User: How can a binder cover a patch of nonpolar side chains without stranding the charged groups around it? The target is the J domain of the co-chaperone HscB homolog from Pseudoalteromonas atlantica.

Target sequence: NYFALFNLTPSFDVDKAALAATYQQLQKLTHPDRFATASERDKLIALQKNAQVNDGYQVLKTPLSRAEHMLELRG

Starting minibinder: SYAEEEAGMTPAEKRITRRKRRQKKRLIKLFLEKFAKILAKIMAAIGGPDAGEKLVAKKVKEYLAIYLAKLSAV

The predicted pose of the binder on its target:
């Protein structure tokens, strides 16, 4: 559920500026540079989380993909 | 729930119901994909990404409300 990933309640009406700001925060927290000296396991977890954040942003930022996600969550 | 809906069904009835659920999910996805292509073309034609995006968003919201209501009634 991408809305949950961005700490949002599922809704079609999304503030794009707030979404972009949350995206930038999540990118900062999961960016590979933060994990350069971490274990290989933690680096992999960070990369996977970063990919989820990127995918979620692409889905939520456009009206059609956002609506499709809402329909998938419902049904 | 799906389990509650299927209570008392024969195995054959369960298979039919589960096929219908999968078909409905695929059909919704196909219509949304076609809709996105049509609206993206409209958005490009009517004079810019911002103006077209707002029209697309309005139409998507209308269709979403209709489909959510239909799913709630089923």
């Amino acid at each position: 559920n991408y809305f949950a990933l961005f700490n949002l309640t599922p809704s079609f009406d999304v503030d794009k500026a707030a979404l972009a700001a949350t995206y930038q925060q999540l990118q900062k927290l999961t960016h590979p540079d933060r994990f350069a000296t971490a274990s290989e396991r933690d680096k992999l977890i960070a990369l996977q989380k970063n990919a989820q954040v990127n995918d979620g942003y692409q889905v939520l930022k456009t009206p059609l993909s956002r609506a499709e996600h809402m329909l998938e969550l419902r049904g | 729930s799906y389990a509650e809906e299927e209570a008392g069904m024969t195995p054959a009835e369960k298979r039919i119901t589960r096929r219908k659920r999968r078909q409905k999910k695929r059909l919704i996805k196909l219509f949304l994909e076609k809709f996105a292509k049509i609206l993206a073309k409209i958005m490009a034609a009517i004079g810019g990404p911002d103006a077209g995006e707002k029209l697309v968003a309005k139409k998507v919201k209308e269709y979403l409300a209709i489909y959510l209501a239909k799913l709630s009634a089923v």

Expert: It must fit the nonpolar surface while leaving each charge a partner or access to water. Every structure and outcome here reflects a computational prediction rather than a measurement. The 74-residue starting binder, which has no reliably predicted placement on the target, is our first reference, meaning the best design so far.

User: What does L64V do in the binder's third helix?

Expert: This mutant is inferior by the score. Valine is shorter and less suited to helices, but neither version docks convincingly, so contacts cannot explain the result.

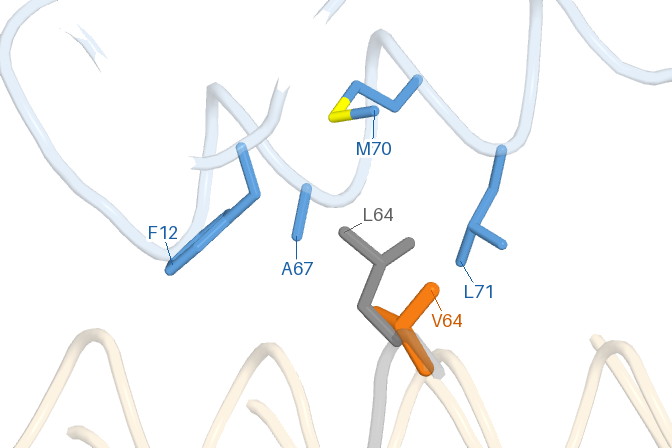
L64V near target Phe12, Ala67, Met70 and Leu71, with the old side chain gray, the new one orange and target residues blue. Dashes in these pictures mark polar contacts in a single prediction; the text counts only contacts that most of the models share.

User: And S72D, near that helix's end?

Expert: The modelled interface improves greatly. The binder now has a defined pose, with its Asp72 forming a salt bridge to target Arg74. That charge pair, unavailable to serine, plausibly anchors the helix. This becomes the reference.

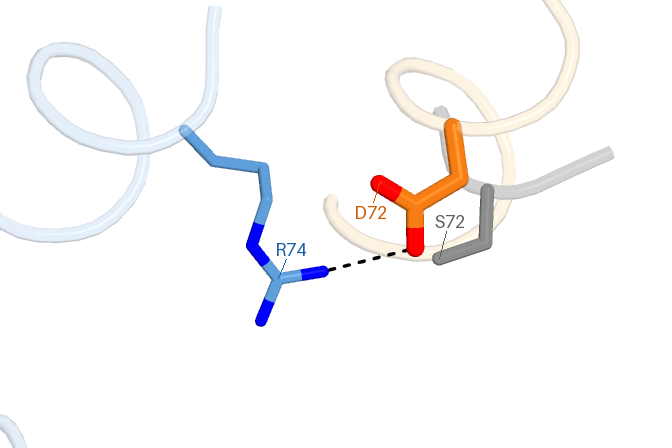
S72D beside target Arg74.

User: What about L68P, one turn earlier?

Expert: Predicted affinity is far lower. Binder Leu68 rests against target Leu71 and Arg74, whereas the mutant has no dependable placement. Proline lacks a backbone hydrogen-bond donor and probably distorts the helix.

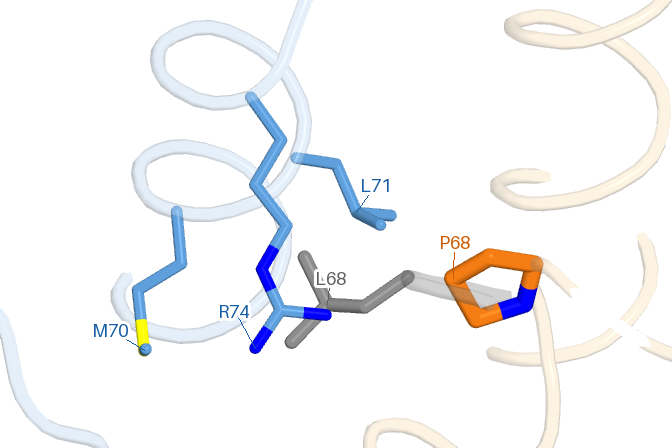
L68P with target Met70, Leu71 and Arg74.

User: How does the neighboring Y67W fare?

Expert: The modelled interface deteriorates. Tryptophan packs against target Leu71, which tyrosine only grazes, but the binder's own Leu71 loses target Gly75. The larger ring may displace the helix end.

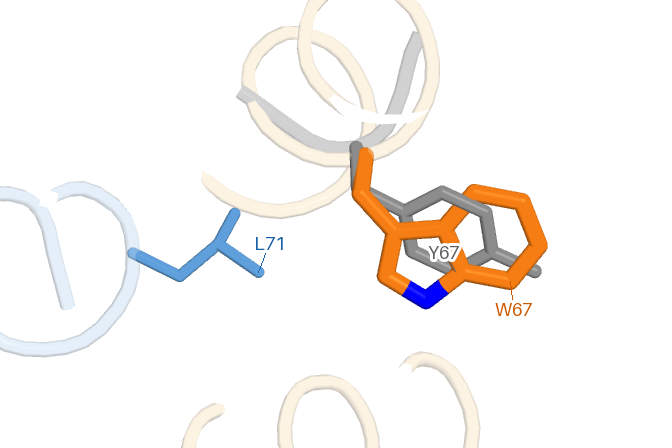
Y67W beside target Leu71.

User: Suppose A57E and L71M come together in helix 3?

Expert: The pair is superior by the score and carries forward. Binder Glu57 keeps alanine's contact with target Pro63 and adds Phe12, while Met71 retains target Leu71 and Arg74 but loses Gly75. Binder Tyr67 and Asp72 also gain packing against target Leu71 and Arg74, respectively. This mutant cannot separate the substitutions' contributions.

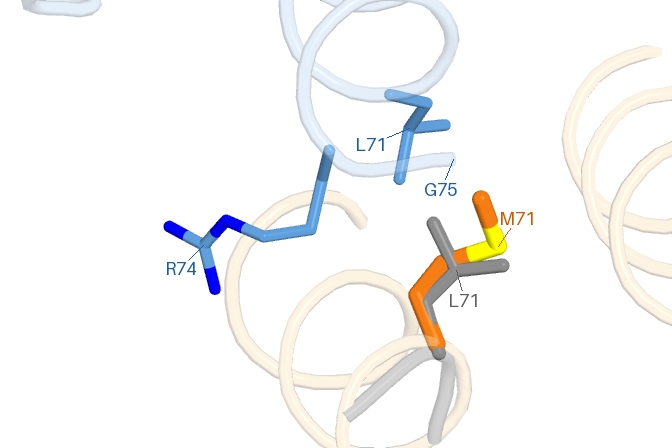
L71M with target Leu71, Arg74 and Gly75.

User: What about L32W in helix 2, with E57R?

Expert: The modelled interface deteriorates sharply. In the reference, binder Leu32 meets target Leu64 and Glu68, and Glu57 meets target Phe12 and Pro63. The mutant has no settled pose, perhaps through added bulk, charge reversal or both.

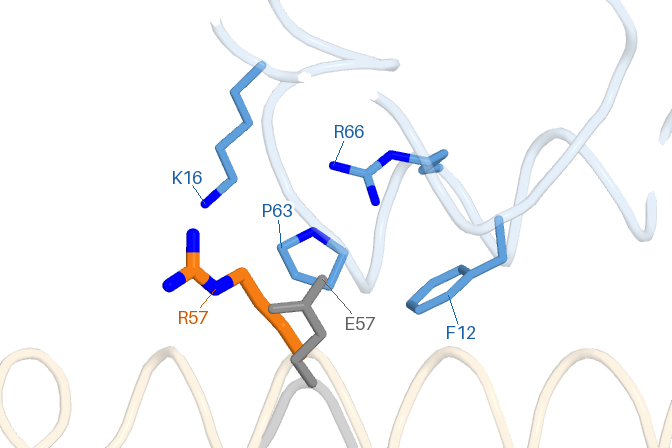
E57R laid onto the reference pose, with target Phe12, Lys16, Pro63 and Arg66.

User: And L39R in helix 2?

Expert: Predicted affinity is higher, making this the reference. Neither side chain touches the target consistently, so contacts do not explain the gain. Arginine may suit a water-exposed position better than leucine.

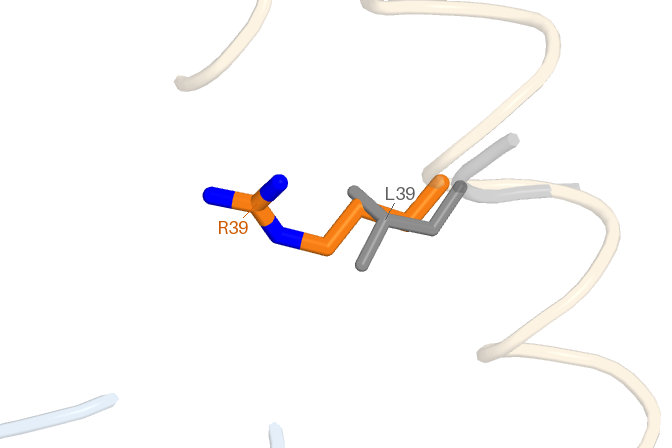
L39R, with no target residue close enough to draw.

User: What happens with the reversal E57A?

Expert: Predicted affinity is essentially unchanged, and Glu57 stays. Alanine keeps target Pro63 but gives up Phe12. That contact seems dispensable, which suggests L71M accounts for the earlier pair's gain.

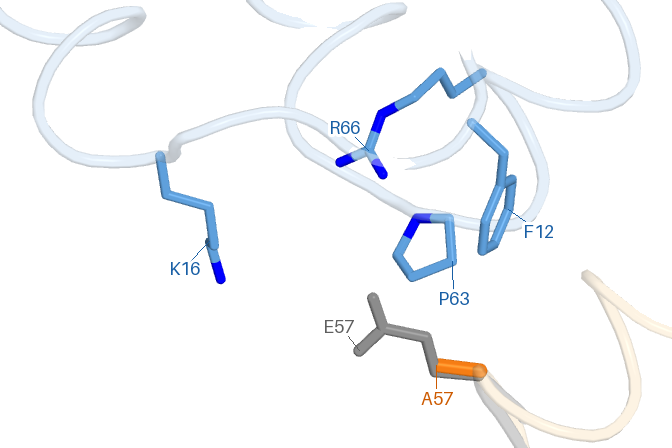
E57A with target Phe12, Lys16, Pro63 and Arg66.

User: How about K24Y and F31W, both in helix 2?

Expert: This mutant is far inferior by the score. Binder Lys24 touches target Gly75, and Phe31 covers target Leu64, Ala67 and Leu71, but neither replacement holds a contact. Binder Ile28 also loses target Glu72, and Tyr67 and Leu68 lose target Leu71. Instead, binder Lys25 meets target Leu71 and hydrogen-bonds to the Gly75 backbone, while binder Leu32 reaches target Ala67. The helices appear to shift, and either substitution could be responsible.

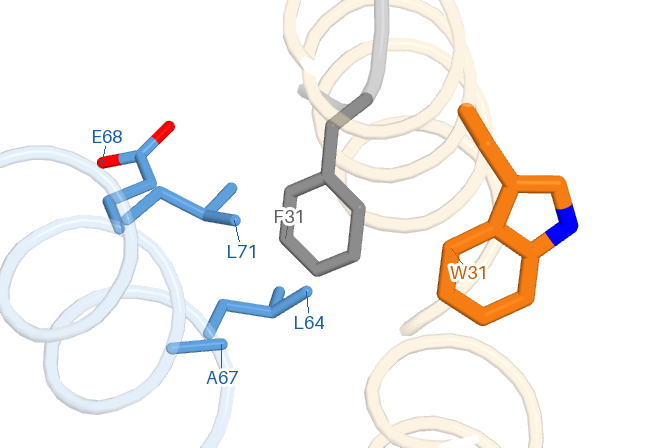
F31W with target Leu64, Ala67, Glu68 and Leu71.

User: What does E57F do?

Expert: Predicted affinity is lower. Phenylalanine touches target Phe12 and Pro63 as glutamate does, but binder Val60 loses target Leu64. The rigid ring may disturb neighboring packing.

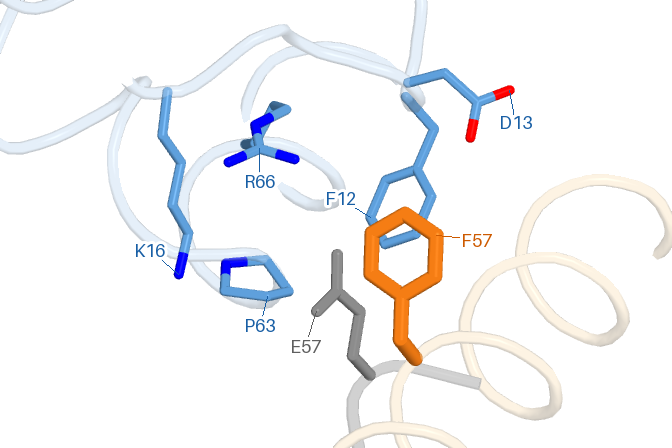
E57F with target Phe12, Asp13, Lys16, Pro63 and Arg66.

User: And K61Y with M71W, along helix 3?

Expert: The modelled interface deteriorates severely, leaving no reliable pose. In the reference, binder Lys61 lies against target Phe12 and forms a salt bridge with Asp13, while Met71 meets target Leu71 and Arg74. Tyrosine removes a charge and tryptophan may crowd its site, but their effects are not separable here.

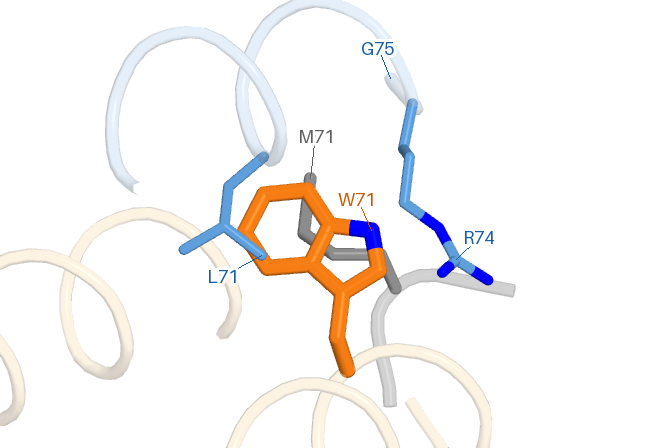
M71W with target Leu71, Arg74 and Gly75.

User: What about L64W?

Expert: Predicted affinity is much lower. Binder Leu64 nestles among target Phe12, Ala67, Met70 and Leu71, and with tryptophan the placement becomes uncertain. Given valine's earlier result, this central site seems to prefer leucine's size and shape.

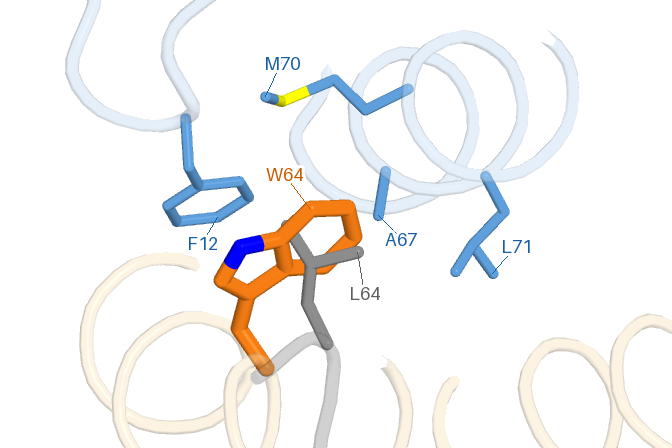
L64W with target Phe12, Ala67, Met70 and Leu71.

User: How does G47K, in a binder loop, compare?

Expert: It is about level by the score, so glycine stays. Neither residue makes a lasting target contact, consistent with a position outside the interface.

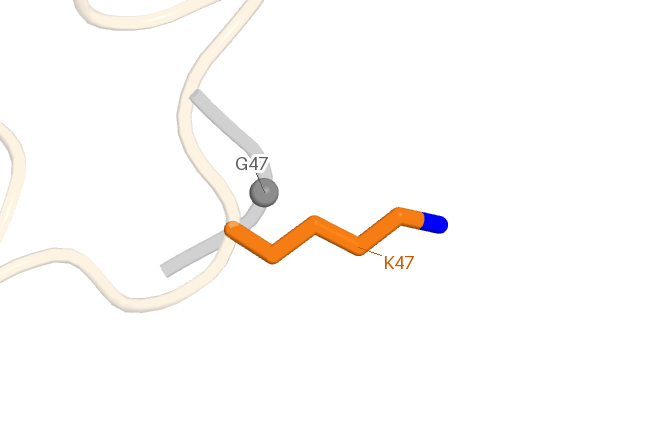
G47K, with no target residue near enough to show.

User: And F35M in helix 2?

Expert: The modelled interface improves, and Met35 joins the reference. Both side chains contact target Leu64, so the partner alone does not explain it. Flexible methionine may fit there more comfortably than a ring.

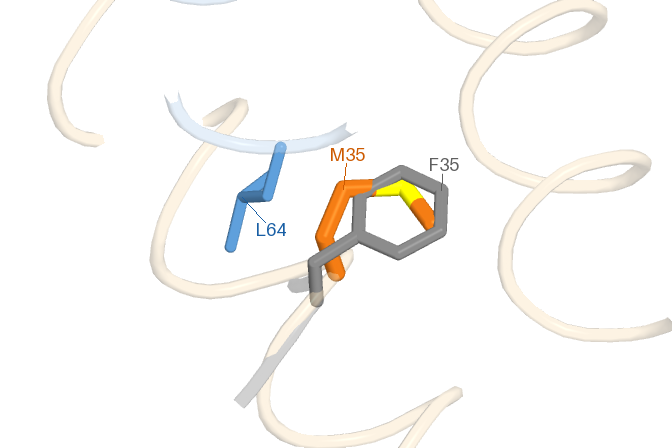
F35M beside target Leu64.

User: What if E57K accompanies L68E?

Expert: Predicted affinity hardly moves, and the reference stands. Binder Lys57 keeps target Phe12 and Pro63. Binder Glu68 loses target Leu71 but still lies against Arg74 and adds a salt bridge to it, while binder Asp72 loses its packing there. Gains and losses may cancel.

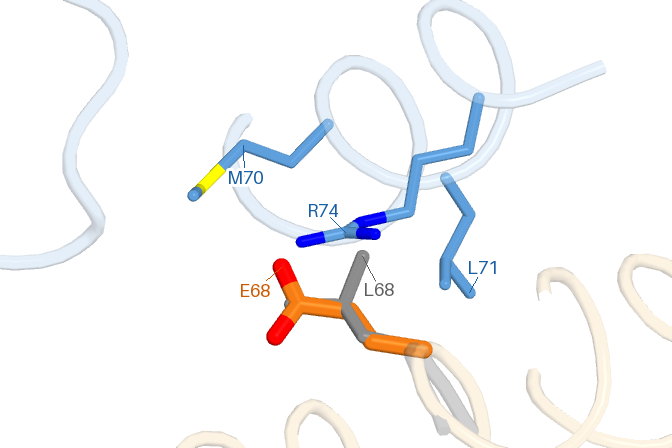
L68E with target Met70, Leu71 and Arg74.

User: What does K61N do?

Expert: The mutant is comparable by the score and is not adopted. Asparagine keeps target Phe12 but lacks the salt bridge to Asp13, suggesting that this charge pair adds little.

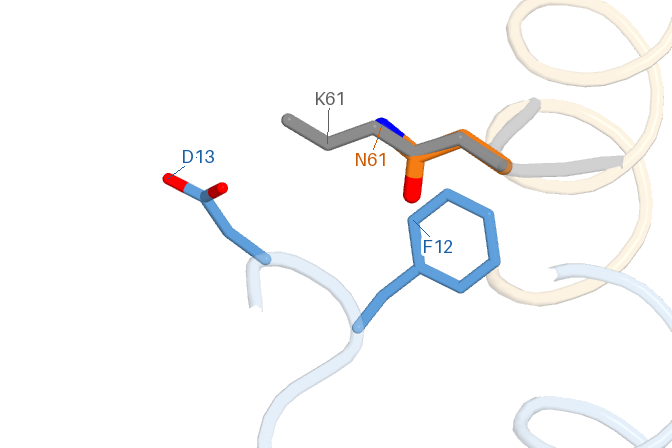
K61N with target Phe12 and Asp13.

User: And the adjacent V60I?

Expert: The modelled interface holds steady, so Val60 remains. Isoleucine's extra carbon adds target Pro63 to the existing Phe12 and Leu64 contacts, without evident benefit.

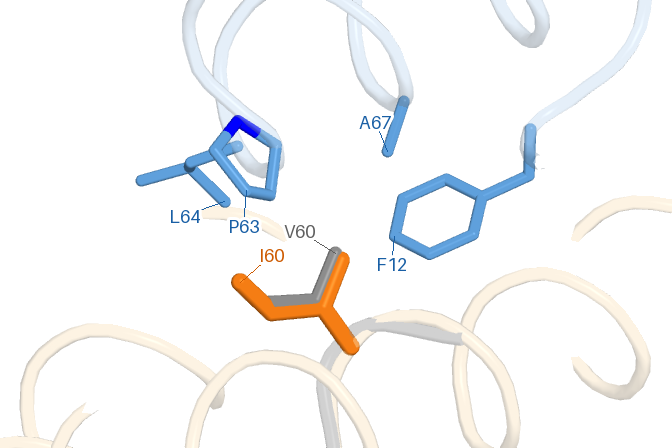
V60I with target Phe12, Pro63, Leu64 and Ala67.

User: How does E57A fare with binder Met35 present?

Expert: Predicted affinity is again about the same. Alanine retains target Pro63 and loses Phe12, and the reference keeps Glu57.

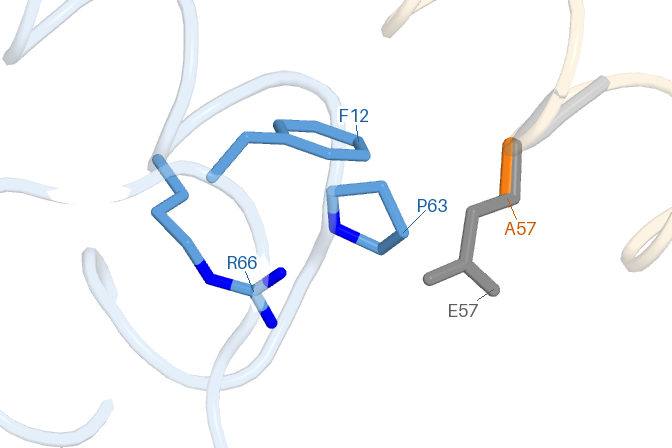
E57A with target Phe12, Pro63 and Arg66.

User: Which design is best overall, and what does this target want?

Expert: The best combines F35M, L39R, A57E, L71M and S72D. It is far superior to the start by the score, with a confidently predicted interface.

Its sequence is: SYAEEEAGMTPAEKRITRRKRRQKKRLIKLFLEKMAKIRAKIMAAIGGPDAGEKLVEKKVKEYLAIYLAKMDAV

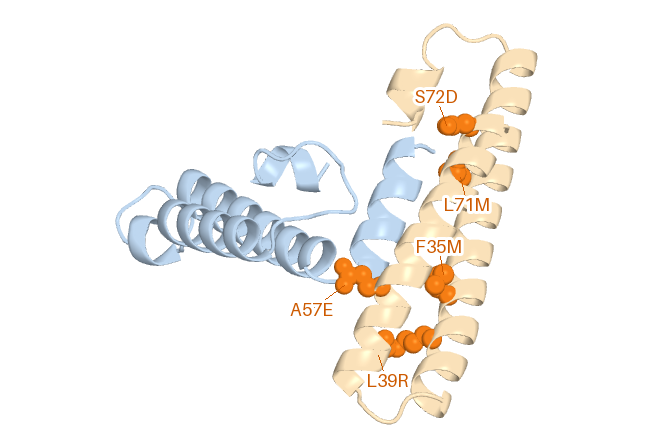
The whole complex, with the target pale blue, the binder pale orange and side chains that differ from the start as orange spheres.

The predictions favor two helices presenting well-fitted nonpolar side chains to target Phe12, Leu64, Ala67, Met70 and Leu71. Binder Leu64 and Phe31 sit centrally, surrounded by Ile28, Leu32 and Met35 on helix 2 and Val60, Tyr67, Leu68 and Met71 on helix 3. Flexible methionine is preferred at position 35 and probably at 71.

At the rim, they favor aspartate at binder position 72, paired with target Arg74, whereas the salt bridge to target Asp13 appears optional. Binder position 57 accepts alanine or glutamate better than phenylalanine, and away from the contacts, position 39 prefers arginine to leucine.

They disfavor proline within helix 3, valine at binder position 64 and extra aromatic bulk on the binding face. Every mutant that introduces tryptophan there has lower predicted affinity, though only those at binder positions 64 and 67 isolate its effect.